Engineer: The target is a head decoration protein from Vallitalea, possibly just one domain of it: MINLHNTIGEFVPDKLIADTQIPIRLEGIVLEKGQSVLKRGTLLGRKESDGLYKIVNKASSDGSQKPICVLTDDVDTGDDSAVKDVRTTAYLSGVFNQNALIIEGNGEPVDFKEELRDRSIYLENTK

The starting nanobody, numbered sequentially along its chain, is: QVQLQESGGGLVQPGGSLRLSCAASGSISSLLLMGWYRQPPGKQREWVATIDNDGTPYYADSVKGRFAISRDNAKNTVYLQMNDLKPEDTAVYYCNAEGVGYRSWGQGTQVTVSS

The predicted pose of the binder on its target:
Amino acid sequence: MINLHNTIGEFVPDKLIADTQIPIRLEGIVLEKGQSVLKRGTLLGRKESDGLYKIVNKASSDGSQKPICVLTDDVDTGDDSAVKDVRTTAYLSGVFNQNALIIEGNGEPVDFKEELRDRSIYLENTK
Amino acid sequence: QVQLQESGGGLVQPGGSLRLSCAASGSISSLLLMGWYRQPPGKQREWVATIDNDGTPYYADSVKGRFAISRDNAKNTVYLQMNDLKPEDTAVYYCNAEGVGYRSWGQGTQVTVSS
Repeated sequence: MINLHNTIGEFVPDKLIADTQIPIRLEGIVLEKGQSVLKRGTLLGRKESDGLYKIVNKASSDGSQKPICVLTDDVDTGDDSAVKDVRTTAYLSGVFNQNALIIEGNGEPVDFKEELRDRSIYLENTK
Repeated sequence: QVQLQESGGGLVQPGGSLRLSCAASGSISSLLLMGWYRQPPGKQREWVATIDNDGTPYYADSVKGRFAISRDNAKNTVYLQMNDLKPEDTAVYYCNAEGVGYRSWGQGTQVTVSS
């Protein structure tokens, strides 16, 4: 079980945003149910059939294998019994620490560097 | 470190209005985004609105047209004007600030919409 934000009223260190050179744009999105907990920094792709967002996996063939945005918050999308897709927010642009990004399956977020750059999502290697 | 202080919550009847404020202080040189989240009773925290340092606002679908976010850069303060309030807007509202190296939160201010 995850609480999206367990630290309130405090400075919270975070490694995702790496630089302020590129404006961050935001958009509300709908995550497909049944993906369990997705973490802040998850790369998301959009299914062609219904426009729902899923964690990027190179092996997917439904359109979600191509990253288009970065999840802003930890979100519990539920297990196999989930009945509702989940509204949330994603970053559409900006400069992010590649070590804080997340995909599913084989590979690494840096494998998508050029695709992401074409969408004004830039990766830096910050420790 | 960045410190956030919210104010402006309270009890209001359906259809009423409130204005929330959040002042940022401390190490704010890389501050990029300020915004508001809310946590309704028994539910997970959900995004409400965000404003970037250029003044461009973004809203959750559930509040578009009713809420307006604005920012006073001289005071490093963000405001949330909440109009046409509904019982489902009842929540603890949290100010949020994001920059390089941090994502920080206020202590929260209660908004209750009840007849």

Analyst: All structures and outcomes here are a model's predictions, and none has been measured.

Engineer: If serine in place of the binder's Tyr102 were the only change, would predicted binding remain the same?

Analyst: No, it would decrease. Both side chains at this CDR3 position touch the target's Phe11, but little serine probably covers that ring less well than tyrosine does.

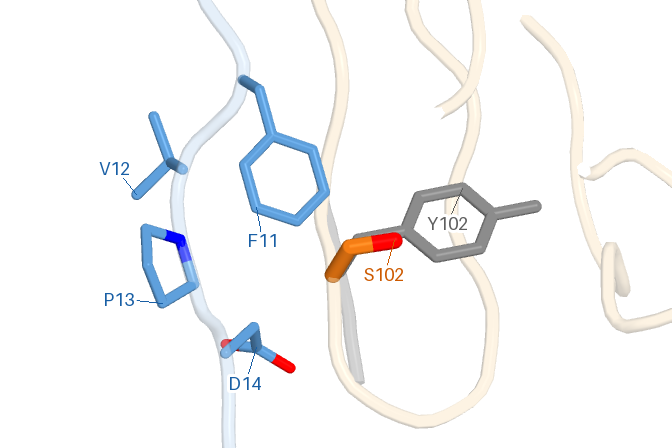
Serine in place of Tyr102 near target Phe11, with the old side chain gray, the new one orange and target residues blue. These views use one predicted model apiece and draw its polar contacts as dashes; some don't hold up in repeat predictions, and the text doesn't count them.

Engineer: Tell me plainly whether phenylalanine in place of the binder's Asp54 helps or harms predicted binding.

Analyst: Neither, really. This CDR2 aspartate has no lasting contact with the target. Phenylalanine reaches the target's Pro23, but to no clear benefit, so aspartate stays.

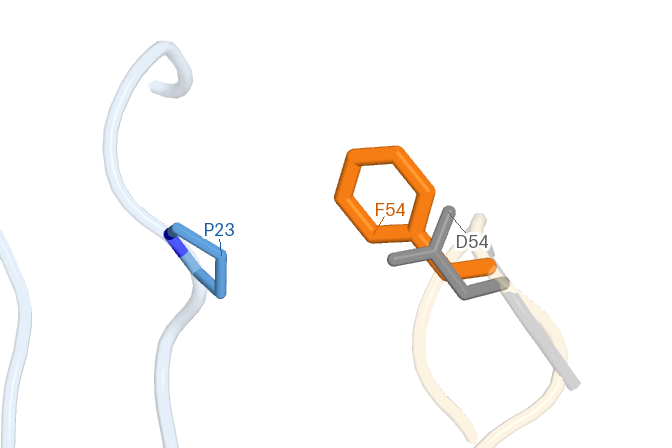
Phenylalanine in place of Asp54, with target Pro23.

Engineer: Judge the variant with phenylalanine in place of the binder's Tyr102: does predicted binding drop?

Analyst: No, it holds steady. Phenylalanine rests against the target's Phe11 as tyrosine does. Taken with serine's result, that suggests the ring matters and the hydroxyl is dispensable. The running best keeps tyrosine.

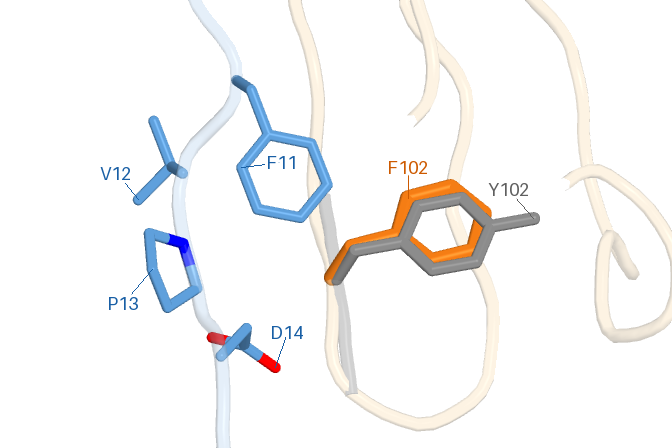
Phenylalanine in place of Tyr102, with target Phe11 through Asp14.

Engineer: With aspartate in place of the binder's Arg103, would predicted binding suffer?

Analyst: Yes, it would. This CDR3 arginine forms a salt bridge with the target's Asp73 and a hydrogen bond to its Thr72 backbone, though it lies near the target's positive Arg40. Aspartate pairs with Arg40, but gives up both links and brings negative charge close to the target's Asp14. With both charges nearby, reversing the sign seems only to move the repulsion.

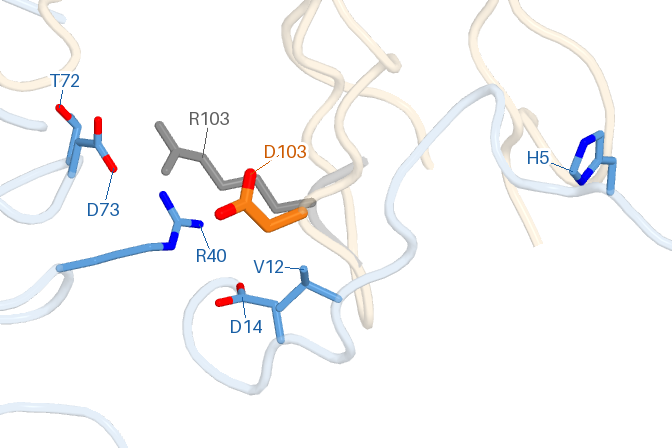
Aspartate in place of Arg103, with target Asp14, Arg40, Thr72 and Asp73.

Engineer: If asparagine in place of the binder's Asp52 were the only difference from the running best, would binding be expected to stay the same?

Analyst: No, it would increase. Aspartate makes no stable target contact from this CDR2 position, whereas asparagine hydrogen-bonds to the backbone of the target's Ile24. Its amide can donate a hydrogen bond, which a charged carboxylate cannot, and that plausibly explains the gain. Asn52 joins the running best.

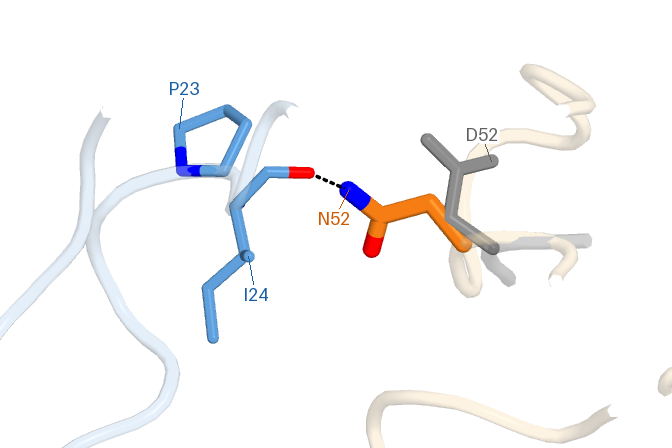
Asparagine in place of Asp52, with target Pro23 and Ile24.

Engineer: Does isoleucine in place of the binder's Arg103 help or harm predicted binding?

Analyst: It harms it. Isoleucine keeps the backbone hydrogen bond to the target's Val12 and still touches its Asp14 and Arg40, now without charge repulsion. But it loses the salt bridge to the target's Asp73, and the binder's Arg45 picking up that partner apparently fails to compensate.

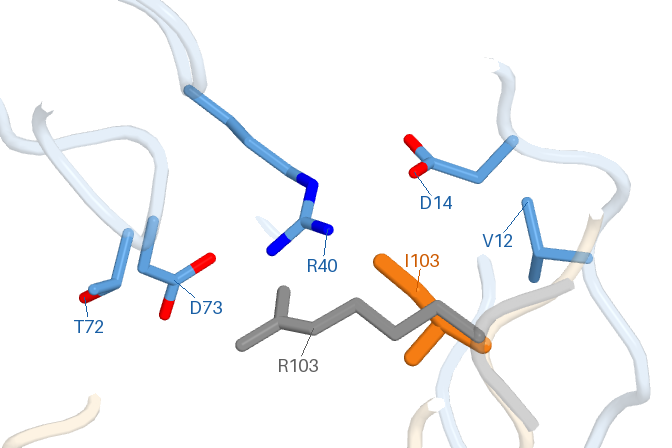
Isoleucine in place of Arg103, with target Val12, Asp14, Arg40 and Asp73.

Engineer: Judge tyrosine in place of the binder's Leu33: does modelled binding drop?

Analyst: No, it holds steady. Leucine, in CDR1, lies against the target's Ile24. Tyrosine keeps that contact and also touches and hydrogen-bonds to the target's Tyr91. There seems to be room for a ring, but the added contacts bring no clear gain, so leucine stays.

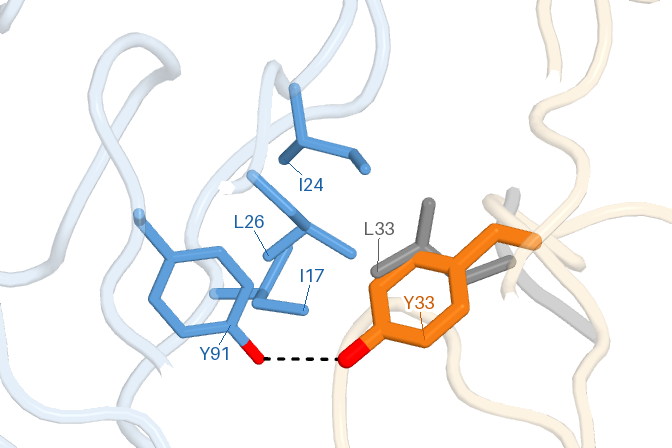
Tyrosine in place of Leu33, with target Ile17, Ile24, Leu26 and Tyr91.

Engineer: With arginine in place of the binder's Leu33, would predicted binding suffer?

Analyst: Yes, badly. The nanobody adopts a different pose, where arginine forms a salt bridge with the target's Asp76 and touches its Gly78 and Asp79 instead of Ile24. The original hydrophobic patch probably accepts leucine or tyrosine far more readily than a charge.

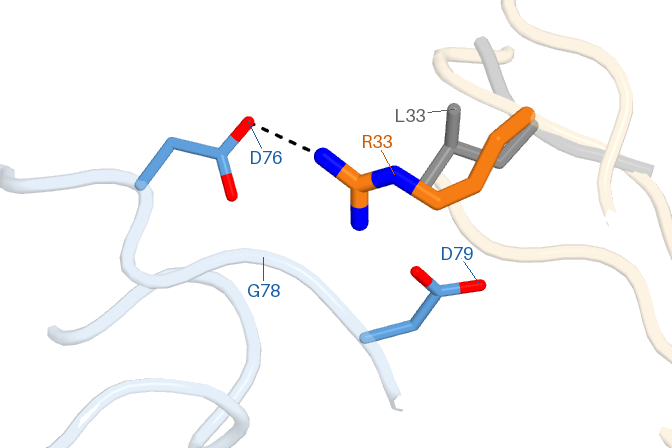
Arginine in place of Leu33, with target Asp76, Gly78 and Asp79, and the old binder overlaid on the new pose.

Engineer: If tryptophan in place of the binder's Tyr58 were the only difference, would predicted binding remain the same?

Analyst: Yes, about the same. Either ring at this CDR2 position lies against the target's Arg25 and Leu26. Tryptophan adds a hydrogen bond to the Leu26 backbone without a clear advantage, so the running best keeps tyrosine.

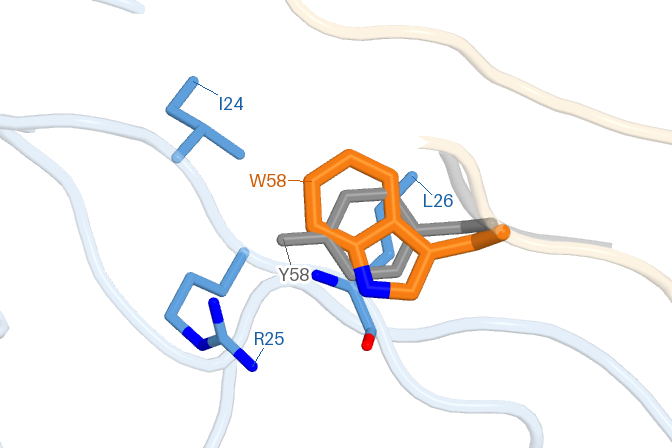
Tryptophan in place of Tyr58, with target Ile24, Arg25 and Leu26.

Engineer: Tell me plainly whether arginine in place of the binder's Tyr102 helps or harms predicted binding.

Analyst: It harms it. Arginine still touches the target's Phe11, but the binder's Val2 loses that contact, and its Gly101 loses a backbone hydrogen bond to the target's Asp14. Since serine also falls short and phenylalanine holds, an aromatic ring may seat this stretch of CDR3 best.

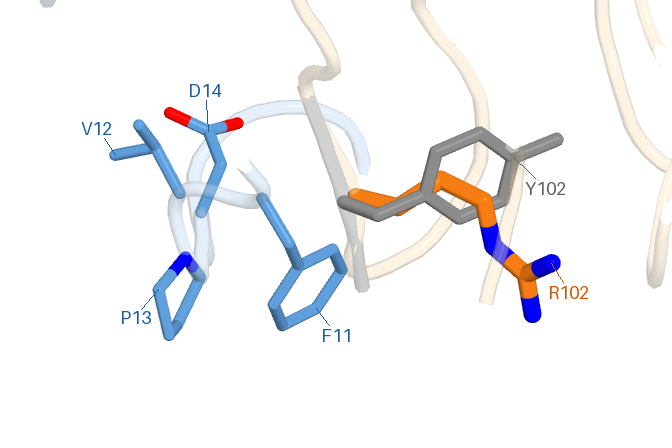
Arginine in place of Tyr102, with target Phe11 through Asp14.

Engineer: Judge tyrosine in place of the binder's Glu98: does predicted binding drop?

Analyst: Yes, sharply. This CDR3 glutamate makes a salt bridge with the target's Arg40 and a hydrogen bond to its Tyr91. With tyrosine, the model finds no reliable placement for the nanobody, so new contacts cannot be described. Glutamate is probably an anchor, though lost charge and added bulk could both contribute.

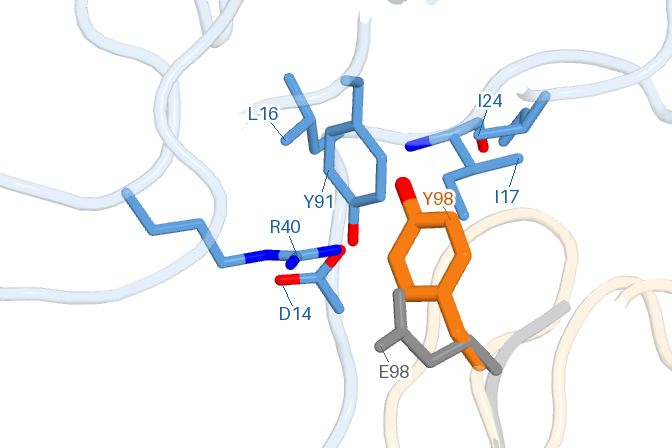
Tyrosine in place of Glu98, overlaid on the earlier design's pose, with target residues including Arg40 and Tyr91.

Engineer: With leucine in place of the binder's Ser104, would predicted binding suffer?

Analyst: No, it would hold steady. Serine, in CDR3, only grazes the target's Glu10, Phe11 and Val12. Leucine settles against Phe11, but the binder's Val2 loses that contact and its Gly106 loses a backbone hydrogen bond to the target's Gly9. Gains and losses may cancel, and serine stays.

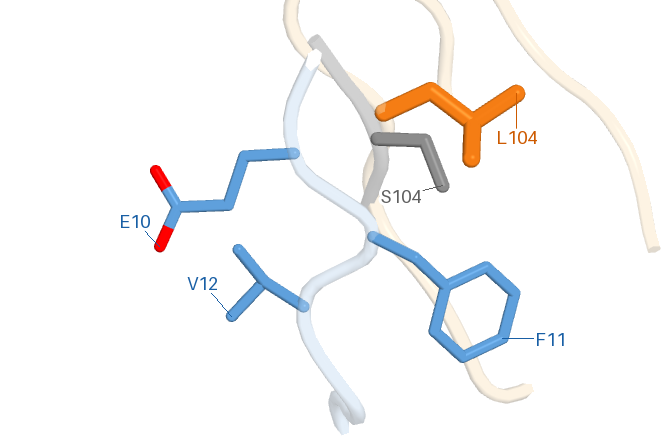
Leucine in place of Ser104, with target Glu10, Phe11 and Val12.

Engineer: If tyrosine in place of the binder's Arg103 were the only difference from the running best, would predicted binding remain the same?

Analyst: No, it would increase. Tyrosine lies against the target's Asp14, Arg40 and Asp73, and hydrogen-bonds to Asp73 and the Thr72 backbone. That apparently outweighs losing the backbone bond to the target's Val12 and the contact between binder Tyr102 and target Phe11. The likely advantage is that tyrosine reaches Asp73, unlike aspartate or isoleucine, without arginine's repulsion from Arg40. The binder's Arg45 also pairs with Asp73, but it does so in both weaker variants too. Tyr103 joins Asn52 in the running best.

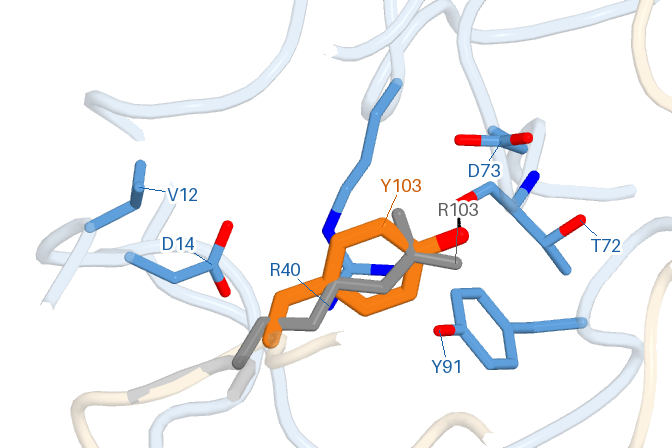
Tyrosine in place of Arg103, with target Asp14, Arg40, Thr72 and Asp73.

Engineer: On this running best, does phenylalanine in place of the binder's Asp54 help or harm predicted binding?

Analyst: It harms it greatly. As before, phenylalanine touches the target's Pro23 where aspartate has no stable partner, and the contacts do not explain the drop. A mutation that is neutral in the starting design can be costly once Asn52 and Tyr103 are present.

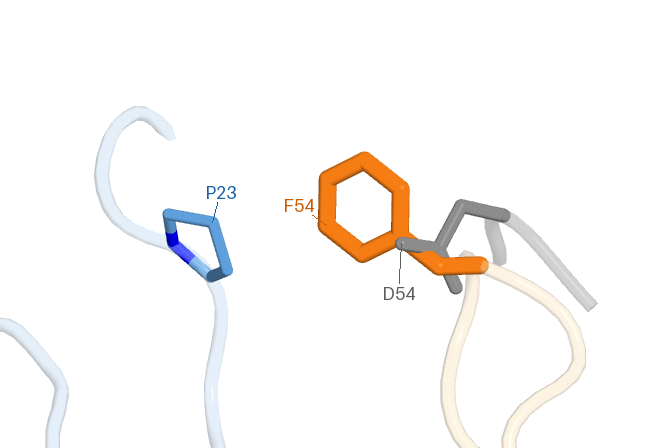
Phenylalanine in place of Asp54, with target Pro23.

Engineer: Judge proline in place of the binder's Tyr103: does modelled binding drop?

Analyst: Yes, steeply. Proline touches only the target's Asp14, giving up its Arg40, Thr72 and Asp73. The pose shifts, and the binder's Gly101 loses its backbone bond to Asp14. Proline lacks tyrosine's reach, and its rigid backbone may also distort CDR3.

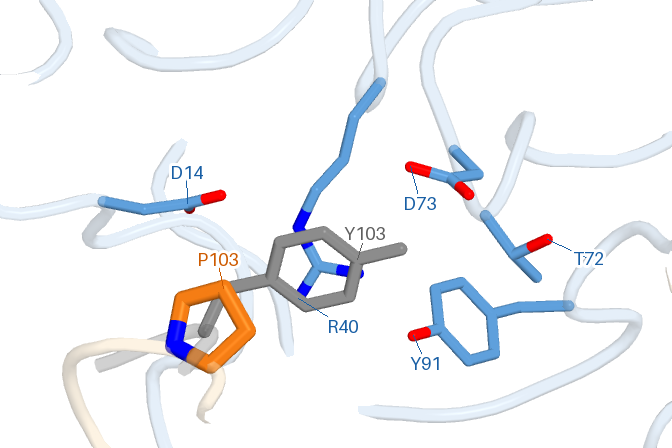
Proline in place of Tyr103, with target Asp14, Arg40, Thr72 and Asp73.

Engineer: With proline in place of the binder's Leu32, would predicted binding suffer?

Analyst: Yes, severely. Proline keeps this CDR1 leucine's contacts with the target's Thr20 and Ile24, so local contacts do not explain it. However, the binder's Tyr103 and Trp105 no longer press against the target's Asp73, hinting that a constrained CDR1 changes how the nanobody sits.

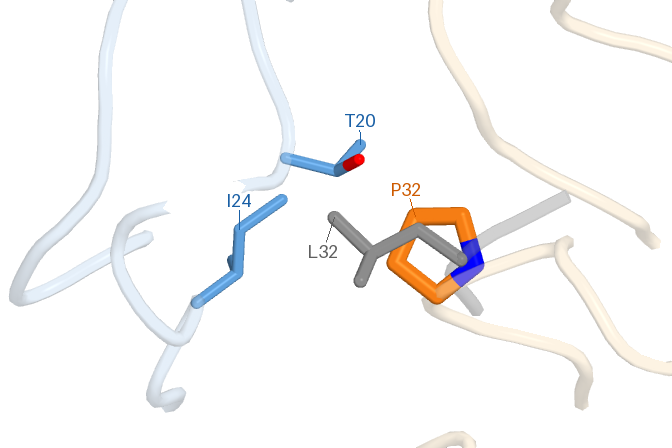
Proline in place of Leu32, with target Thr20 and Ile24.

Engineer: Which design comes out best overall?

Analyst: The one with asparagine in place of Asp52 and tyrosine in place of Arg103. It is predicted to bind better than the start, with moderate confidence in the modelled interface. Its sequence is: QVQLQESGGGLVQPGGSLRLSCAASGSISSLLLMGWYRQPPGKQREWVATINNDGTPYYADSVKGRFAISRDNAKNTVYLQMNDLKPEDTAVYYCNAEGVGYYSWGQGTQVTVSS

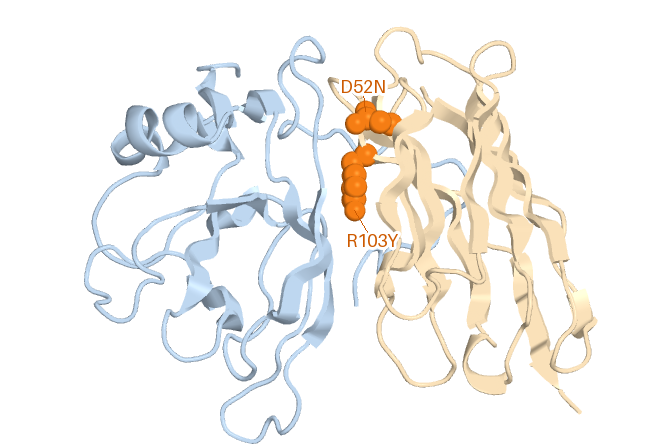
The final complex, with the target pale blue, the binder pale orange and the side chains that differ from the start as orange spheres.

Engineer: What does this target want from a binder?

Analyst: The predictions favor glutamate at binder position 98, facing the target's Arg40 and Tyr91, and a long, neutral hydrogen-bonding side chain such as tyrosine at 103, reaching the target's Thr72 and Asp73. Around the target's Ile24, they favor asparagine at 52 to bond with the backbone, leucine at 32, and leucine or tyrosine at 33. An aromatic ring suits binder position 58, beside the target's Leu26, and also 102, at least while Arg103 is present. Framework salt bridges, from binder Arg45 to target Asp73 and binder Asp61 to target Arg87, appear in the model but are untested by mutation.

The predictions argue against proline at binder positions 32 or 103, aspartate or isoleucine at 103, arginine at 33, serine or arginine at 102, tyrosine at 98, and phenylalanine at 54 alongside Asn52 and Tyr103. They favor matching each side chain to the nearby charges and backbone groups, since larger residues at 33, 54, 58 and 104 add contacts without improving predicted binding.